The binder, an antibody Fv, covers a patch of strands and loops on exosome complex component CSL4 homolog (exos-1) from Caenorhabditis elegans, where hydrophobic side chains lie among lysines and arginines. All structures and binding changes here come from computational prediction, not experiment.

Target: MLAETLVAPGDKVLDAIGEYRMGKGLYEANRRIFASVAGFVNVYGFRDKSDNLVQVIEVRRSEDQLDNELLPFHGAIVTAKVMAVGLRFAKCDIISIGDKVYKKRFSALLPKKKLRPLEPELSEPFKNFVRPNDYILAKVCEDAEIKDKFVLSIAEDELGVVLCRGRFGEPMQKVDWNTVVSTRTGKTEPRKMAKVPQKCTLPTQSVA

Starting design: VH: EVQLVQSGAEVKKPGESLKISCKASGYSFTSYWIGWVRQMPGKGLEWMGIIYPGVSDTNYAGKFKDQVTISADKSISTAYLQWSSLKASDTAMYYCARYYENFWNYFDYWGQGTLVTVSS VL: DIQMTQSPSSLSASVGDRVTITCRASQDISSSLNWYQQKPGKAPKLLIYAASSLEEGVPSRFSGSGSGTDFTFTISSLQPEDIATYYCQQNQETPYTFGQGTKVEIK

Predicted starting complex, target first:
């Protein structure tokens, strides 16, 4: 219902802005975030003047065009949707590079060894990090064994989950860097959340 | 040519232990997952669990976790499914299958099956 | 766990008939669905992966379609050798559950 969900003006997009920067197509009323135009919800990474990777949430119109010649490239920060979570890697679709949303989806792999700077333990399940239908900020990289596909990494602290849903399709809220909570059930789930700069994310949260 | 050859049929009593085998040949044993699939008499297929023999990484379906043990011996290219104490409800056909996990994910080669019968 | 529901549980058709089997997932699994054929007394065999991609060596009369929660498997012209039970399987996340199966018979 958030990302890739068609919204109309006045539709609620978020219960709270949280750690996002507000992008185009949104407005705030009573600490809630609403669509100001019809379109699709998107989250992308933006480097500010201090080289901090901030998360921008926006509503984009479906008719926005992409430069079809701009392919995902090594080192690019992309927004991707997790399509399936396998045993050694997740399958992902690259949605956008920065604020540029692709008309065509590019398939990519997220290997288990690219989930953290140190490879996760053998018994640590992939689902502690990402789940199907999560949206992640990731870096396009290379893998010695995977030459013909885009390969993603969320190993860096600023990369990881930016939007996710619970088992009932409900939006989830970030509790900390490793945990989200259901807005519906109050139950928590593990995730590797994309960390935001400390200055922008002081933990004194007054609204849940 | 890829082959998975399973151990022969077993007739057991409740409470007995059992270890059935799946010997692989024709490929790099340590580079593919081996999964186990149960088929109870007259019923459909049930995914039980899977092992990556290279590092002995395992994943079990919840109903089979702590009910069976999946293991492998990479020196002889053999995967195992074992019970410490069989129940009559364990009567079924058990298949091993190689799981191809790359961009596309599926069971591409199957063993012939091992019939396990557990009766008093 | 993701539940996979096949319909019908069995069917009978004549040689040359179009046969359609459906599979419904309990959640959006995108295209993470396989179809297997199990002939009587034999191990299963992969026919279709990624919802619609035909495995090498599989006759073109077999096809798959769908995305999300609703999937269809079709035999365009049923042949005598197609007597089997057909299973869908999701592979979006573990456990990689199967549908309950659809038995196909010739009239």
């Amino acid at each position: 219902m958030l990302a890739e969900t068609l919204v109309a003006p006045g539709d609620k997009v978020l219960d709270a802005i949280g750690e996002y920067r507000m992008g185009k197509g949104l407005y705030e009323a009573n600490r809630r975030i609403f669509a100001s135009v019809a379109g699709f919800v998107n989250v992308y990474g933006f480097r500010d003047k201090s080289d901090n990777l901030v998360q921008v949430i926006e509503v984009r119109r479906s008719e926005d065009q992409l430069d079809n010649e701009l392919l995902p490239f090594h080192g690019a920060i992309v927004t991707a949707k997790v399509m399936a979570v396998g045993l050694r890697f997740a399958k992902c679709d690259i949605i956008s590079i920065g604020d540029k949303v692709y008309k065509k989806r590019f398939s990519a792999l997220l290997p288990k060894k690219k989930l953290r700077p140190l490879e996760p333990e053998l018994s640590e399940p992939f689902k502690n990090f990402v789940r199907p239908n999560d949206y992640i900020l990731a870096k396009v990289c290379e893998d010695a064994e995977i030459k013909d596909k885009f390969v993603l990494s969320i190993a860096e602290d600023e990369l990881g989950v930016v939007l996710c849903r619970g088992r009932f399709g409900e939006p989830m809220q970030k509790v900390d860097w490793n945990t989200v909570v259901s807005t519906r059930t109050g139950k928590t789930e593990p995730r590797k959340m994309a960390k935001v700069p400390q200055k922008c994310t002081l933990p004194t949260q007054s609204v849940a | 040519e890829v082959q998975l050859v399973q151990s022969g049929a077993e007739v057991k009593k409740p409470g007995e232990s059992l270890k059935i085998s799946c010997k692989a040949s024709g490929y790099s044993f340590t580079s593919y997952w081996i999964g186990w699939v149960r088929q109870m008499p007259g019923k459909g297929l049930e995914w039980m669990g899977i092992i990556y023999p290279g590092v002995s990484d395992t994943n079990y379906a919840g109903k089979f976790k702590d009910q069976v043990t999946i293991s492998a011996d990479k020196s002889i290219s053999t995967a195992y499914l074992q019970w410490s104490s069989l129940k009559a409800s364990d009567t079924a056909m058990y298949y091993c299958a190689r799981y191809y996990e790359n961009f596309w994910n599926y069971f591409d080669y199957w063993g012939q099956g091992t019939l396990v019968t557990v009766s008093s | 766990d993701i539940q996979m529901t096949q319909s019908p549980s069995s069917l009978s058709a004549s040689v040359g008939d179009r046969v359609t089997i459906t599979c419904r997932a309990s959640q959006d699994i995108s295209s993470s669905l396989n179809w297997y054929q199990q002939k009587p007394g034999k191990a299963p065999k992969l026919l279709i992966y990624a919802a619609s991609s035909l495995e090498e060596g599989v006759p073109s009369r077999f096809s798959g379609s769908g995305s999300g929660t609703d999937f269809t498997f079709t035999i365009s012209s049923l042949q005598p050798e197609d007597i089997a039970t057909y299973y869908c399987q999701q592979n979006q996340e573990t456990p990689y559950t199967f549908g309950q199966g659809t038995k196909v018979e010739i009239k």

HC and LC mark the binder's heavy and light chains, and residues without a prefix are the target's. Numbering runs sequentially along each chain. At the start, HC Trp33, HC Ile50, HC Asn59, HC Tyr99, HC Glu101 and LC Tyr96 surround Leu87, while CDR-L3 lies along Met83 to Val85.

## Design 1

What does HC Asn105Ala do in CDR-H3?

Computed binding goes down sharply. The asparagine only grazes Lys91, yet with alanine the binder cannot be placed reliably. So faint a contact does not explain the loss, though a polar side chain may support the loop's shape.

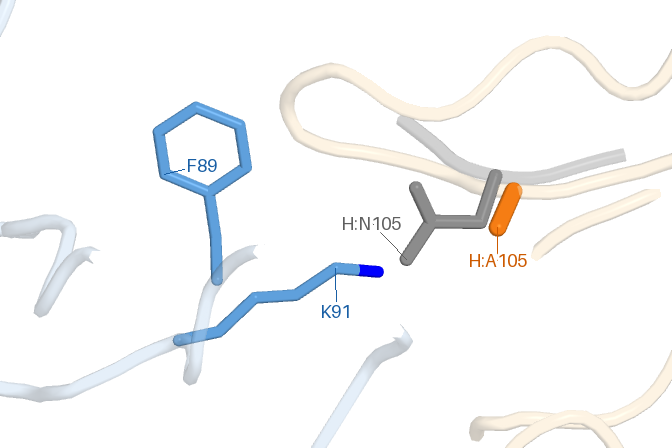
HC Asn105Ala near Phe89 and Lys91, with the old side chain gray, the new one orange and target residues blue. These views use one predicted model apiece and draw its polar contacts as dashes; the discussion ignores those that don't recur across predictions.

## Design 2

How does LC Glu93Met fare in CDR-L3?

It ranks about the same, so the start remains the current lead. Methionine keeps the contact with Pro132 but gives up a salt bridge to Arg131. That bridge may matter little, or shifts in the heavy chain's contacts may offset its loss.

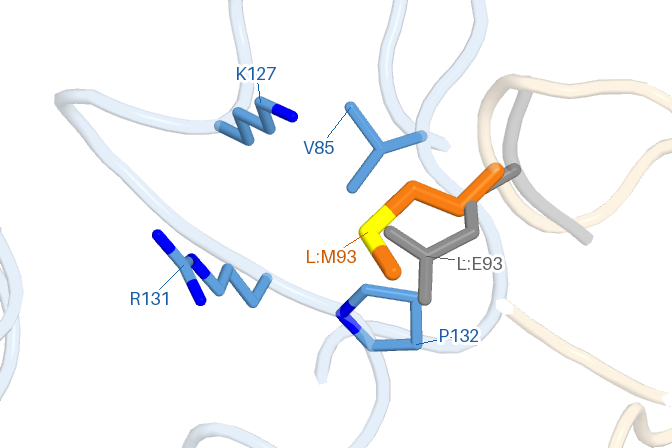
LC Glu93Met with Val85, Lys127, Arg131 and Pro132.

## Design 3

What follows from HC Asn105Ser?

The predicted effect is slightly positive, making this the current lead. Serine trades a glancing touch on Lys91 for no lasting contact. Like asparagine and unlike alanine, its side chain can hydrogen-bond, which perhaps steadies CDR-H3.

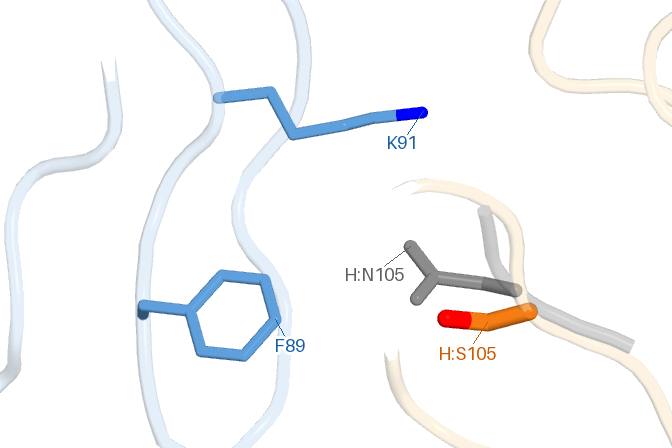
HC Asn105Ser near Phe89 and Lys91.

## Design 4

Is HC Phe103Trp, also in CDR-H3, expected to help or hurt?

It is expected to help, and is kept. Tryptophan retains phenylalanine's contacts with Lys91, Ser107, Leu109 and Lys149 and reaches Ala108, while its backbone gains a hydrogen bond to Lys91. The broader ring probably covers these strands more fully.

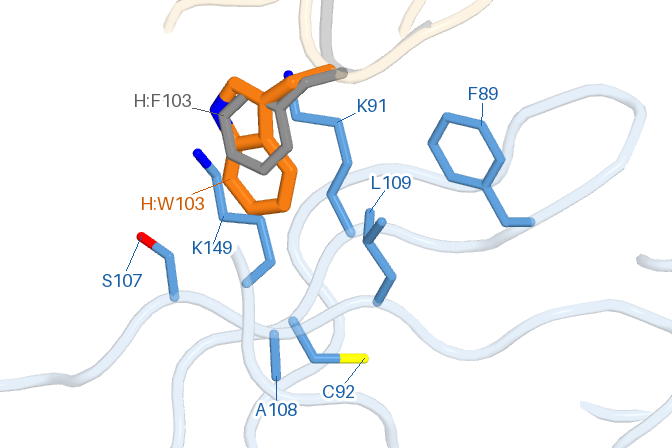
HC Phe103Trp among Lys91, Ser107, Ala108, Leu109 and Lys149.

## Design 5

How does LC Ser32Phe, in CDR-L1, compare?

It outperforms the current lead in silico and replaces it. Serine hardly reaches Ala84 and Lys91, whereas phenylalanine rests against both and against Met83, plausibly burying nonpolar surface. Lys91 also gains hydrogen bonds with HC Ser105 and the backbone of HC Asn102.

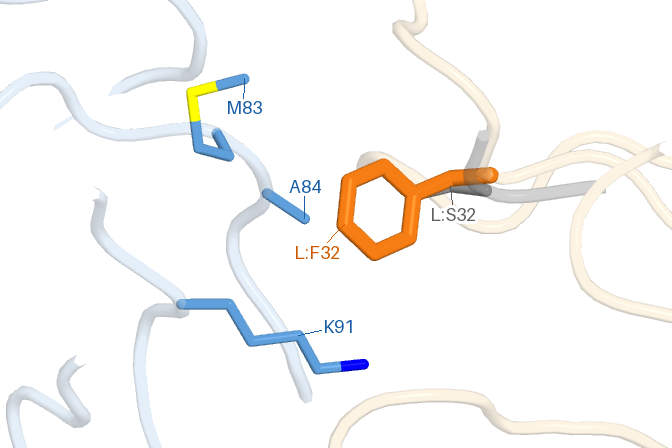
LC Ser32Phe with Met83, Ala84 and Lys91.

## Design 6

What happens when HC Val55Asp in CDR-H2 joins LC Gln92Tyr in CDR-L3?

The pair ranks far worse and is dropped. Aspartate stays against Leu122 and adds a salt bridge to Arg88. Tyrosine still touches Ala84 and Pro132 but loses glutamine's hydrogen bonds to the backbones of Met83 and Val85, and CDR-H3 loses its bonds to Lys91. These losses may outweigh the bridge, but neither substitution is isolated.

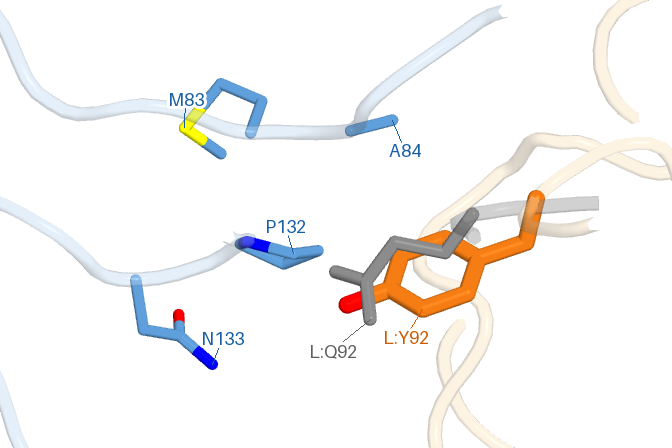
LC Gln92Tyr with Met83, Ala84, Pro132 and Asn133.

## Design 7

Where does HC Ile50His with HC Asn59Val, both in CDR-H2, rank?

It ranks worse, and the current lead stands. Histidine touches Leu87 as isoleucine does, and valine meets it more closely than asparagine. A polar ring may suit that leucine poorly, but the contacts do not settle the cause.

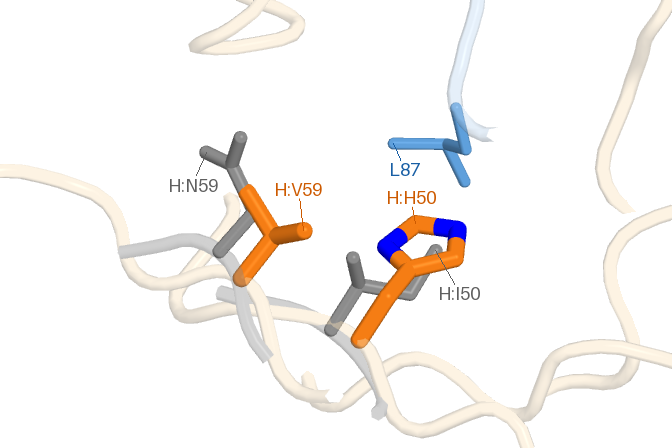
HC Ile50His and HC Asn59Val around Leu87.

## Design 8

What is the effect of LC Gln92Met?

The predicted effect is strongly negative, so glutamine stays. Methionine preserves the contacts with Ala84 and Pro132 and the backbone pairing with Val85, but not the hydrogen bond to the Met83 backbone. Bulk without that bond seems costly here.

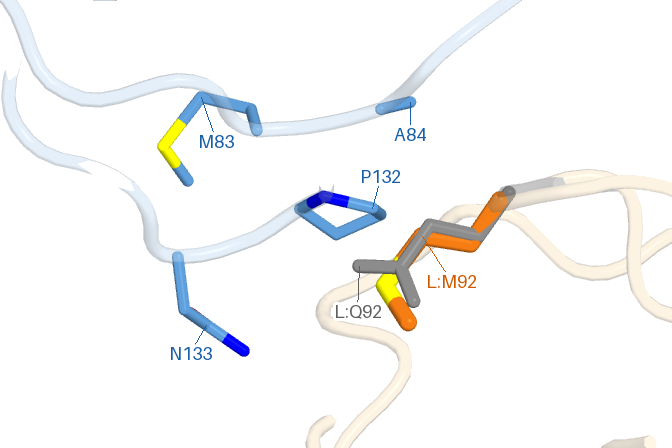
LC Gln92Met with Met83, Ala84, Pro132 and Asn133.

## Design 9

How do LC Gln92Ala and LC Glu93Leu perform together?

Computed binding goes up slightly, and both are carried forward. Alanine sheds glutamine's side-chain contacts but keeps the backbone pairing with Val85. Leucine exchanges the Arg131 salt bridge for packing against Val85 and Lys127, still touching Pro132, and LC Tyr96 gains a hydrogen bond to the Val85 backbone. The loop may sit more snugly, though the credit cannot be divided.

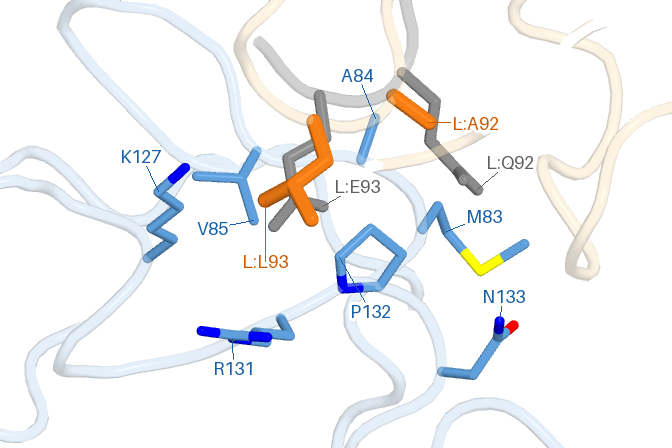
LC Gln92Ala and LC Glu93Leu with Met83, Val85, Lys127, Arg131 and Pro132.

## Design 10

What comes of LC Tyr96Ser, further along CDR-L3?

It underperforms in silico and is set aside. Tyrosine lies against Leu87 and bonds to the Val85 backbone, while serine appears too short to do either. New hydrogen bonds from LC Thr94 to Val85 evidently do not compensate.

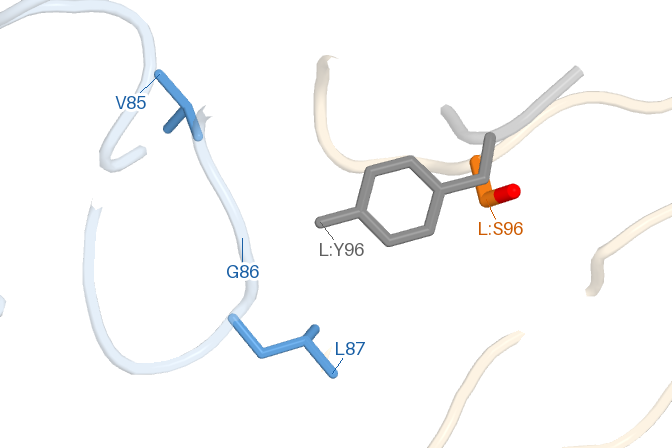
LC Tyr96Ser with Val85, Gly86 and Leu87.

## Design 11

Which way does LC Ala92Ile move computed binding?

It goes down steeply, so alanine stays. Isoleucine keeps the Val85 pairing and adds contacts with Met83, Ala84 and Pro132, but LC Asp28 loses its backbone bond to Asn133. The branched side chain may crowd the site despite touching more of it.

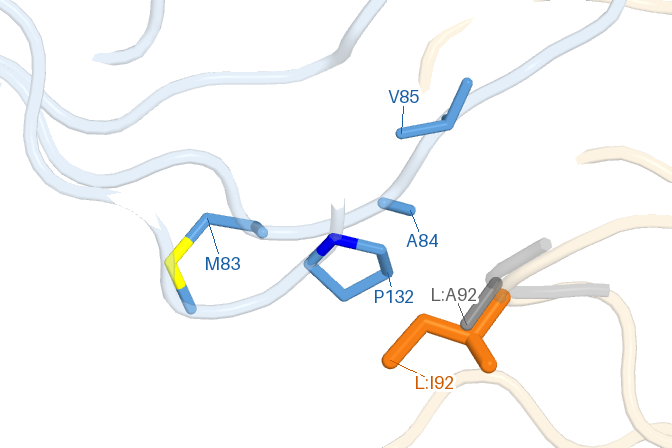
LC Ala92Ile with Met83, Ala84, Val85 and Pro132.

## Design 12

How does LC Tyr96Gln compare with the current lead?

This substitution ranks worse and is not kept. Glutamine merely brushes Gly86 and Leu87, and tyrosine's bond to Val85 is gone. Taken with the serine result, this suggests that polarity cannot replace the ring's reach and surface.

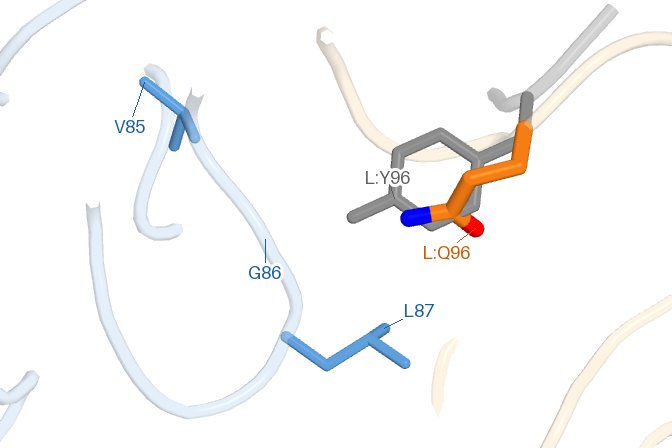
LC Tyr96Gln with Val85, Gly86 and Leu87.

## Design 13

What about HC Glu101Gln in CDR-H3 with LC Phe32Tyr in CDR-L1?

Together they are expected to hurt greatly, and neither is adopted. Glutamate hydrogen-bonds to the backbones of Leu87 and Arg88, glutamine only to that of Leu87. Tyrosine touches the same residues as phenylalanine. A carboxylate probably suits those backbone amides better, but the added hydroxyl could also carry a cost.

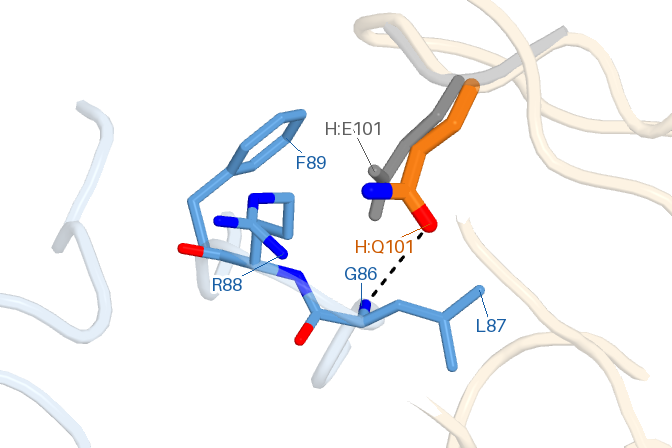
HC Glu101Gln with Gly86, Leu87, Arg88 and Phe89.

## Design 14

What results from HC Tyr99Phe in CDR-H3 with LC Asn91Glu in CDR-L3?

Computed binding is essentially unchanged, and the current lead stays. Phenylalanine meets Leu87 as tyrosine does. Glutamate swaps asparagine's faint contacts with Ala84 and Val85 for a salt bridge to Lys91, perhaps only repaying the cost of removing water from the charges. The two substitutions could also cancel.

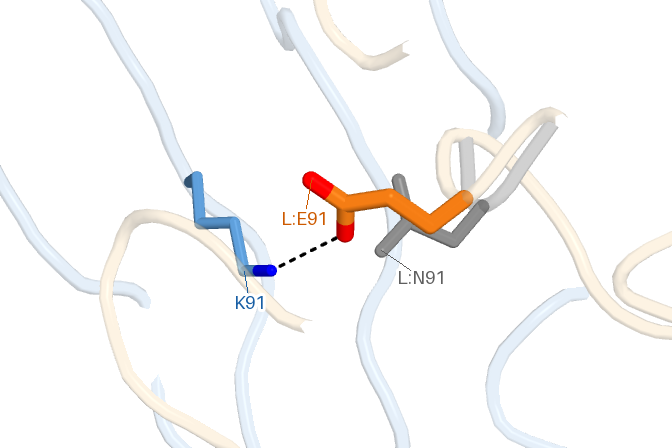
LC Asn91Glu beside Lys91.

## What the target wants

Design 9 is the best overall and ranks far better than the start. It carries HC Phe103Trp, HC Asn105Ser, LC Ser32Phe, LC Gln92Ala and LC Glu93Leu.

Final design: VH: EVQLVQSGAEVKKPGESLKISCKASGYSFTSYWIGWVRQMPGKGLEWMGIIYPGVSDTNYAGKFKDQVTISADKSISTAYLQWSSLKASDTAMYYCARYYENWWSYFDYWGQGTLVTVSS VL: DIQMTQSPSSLSASVGDRVTITCRASQDISSFLNWYQQKPGKAPKLLIYAASSLEEGVPSRFSGSGSGTDFTFTISSLQPEDIATYYCQQNALTPYTFGQGTKVEIK

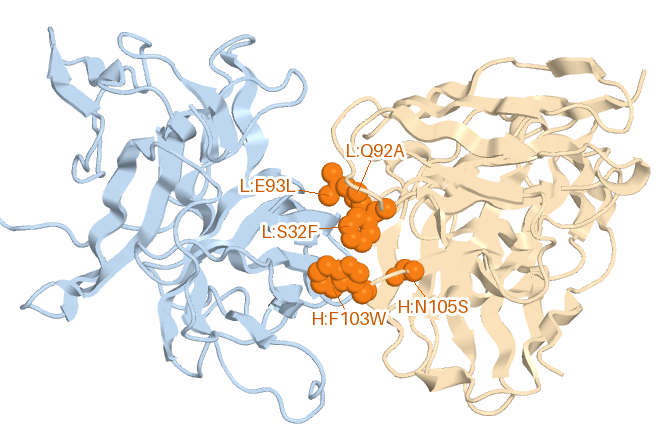
The final complex, with the target pale blue, the binder pale orange and side chains that differ from the start as orange spheres.

The predictions favor a largely hydrophobic enclosure for Leu87, built from HC Trp33, HC Ile50, HC Tyr99 and LC Tyr96, with HC Glu101 holding the loop's backbone. Around Lys91 they favor large aromatics, tryptophan at HC 103 and phenylalanine at LC 32, with a small polar serine at HC 105. Along Val85 they slightly prefer alanine at LC 92 paired with leucine at LC 93, preserving the backbone hydrogen bond.

They disfavor alanine at HC 105, bulky hydrophobic residues at LC 92, and serine or glutamine in place of LC Tyr96. Designs that add salt bridges bring no predicted gain, whereas the clearest gains come from laying aromatic surface over the target's strands.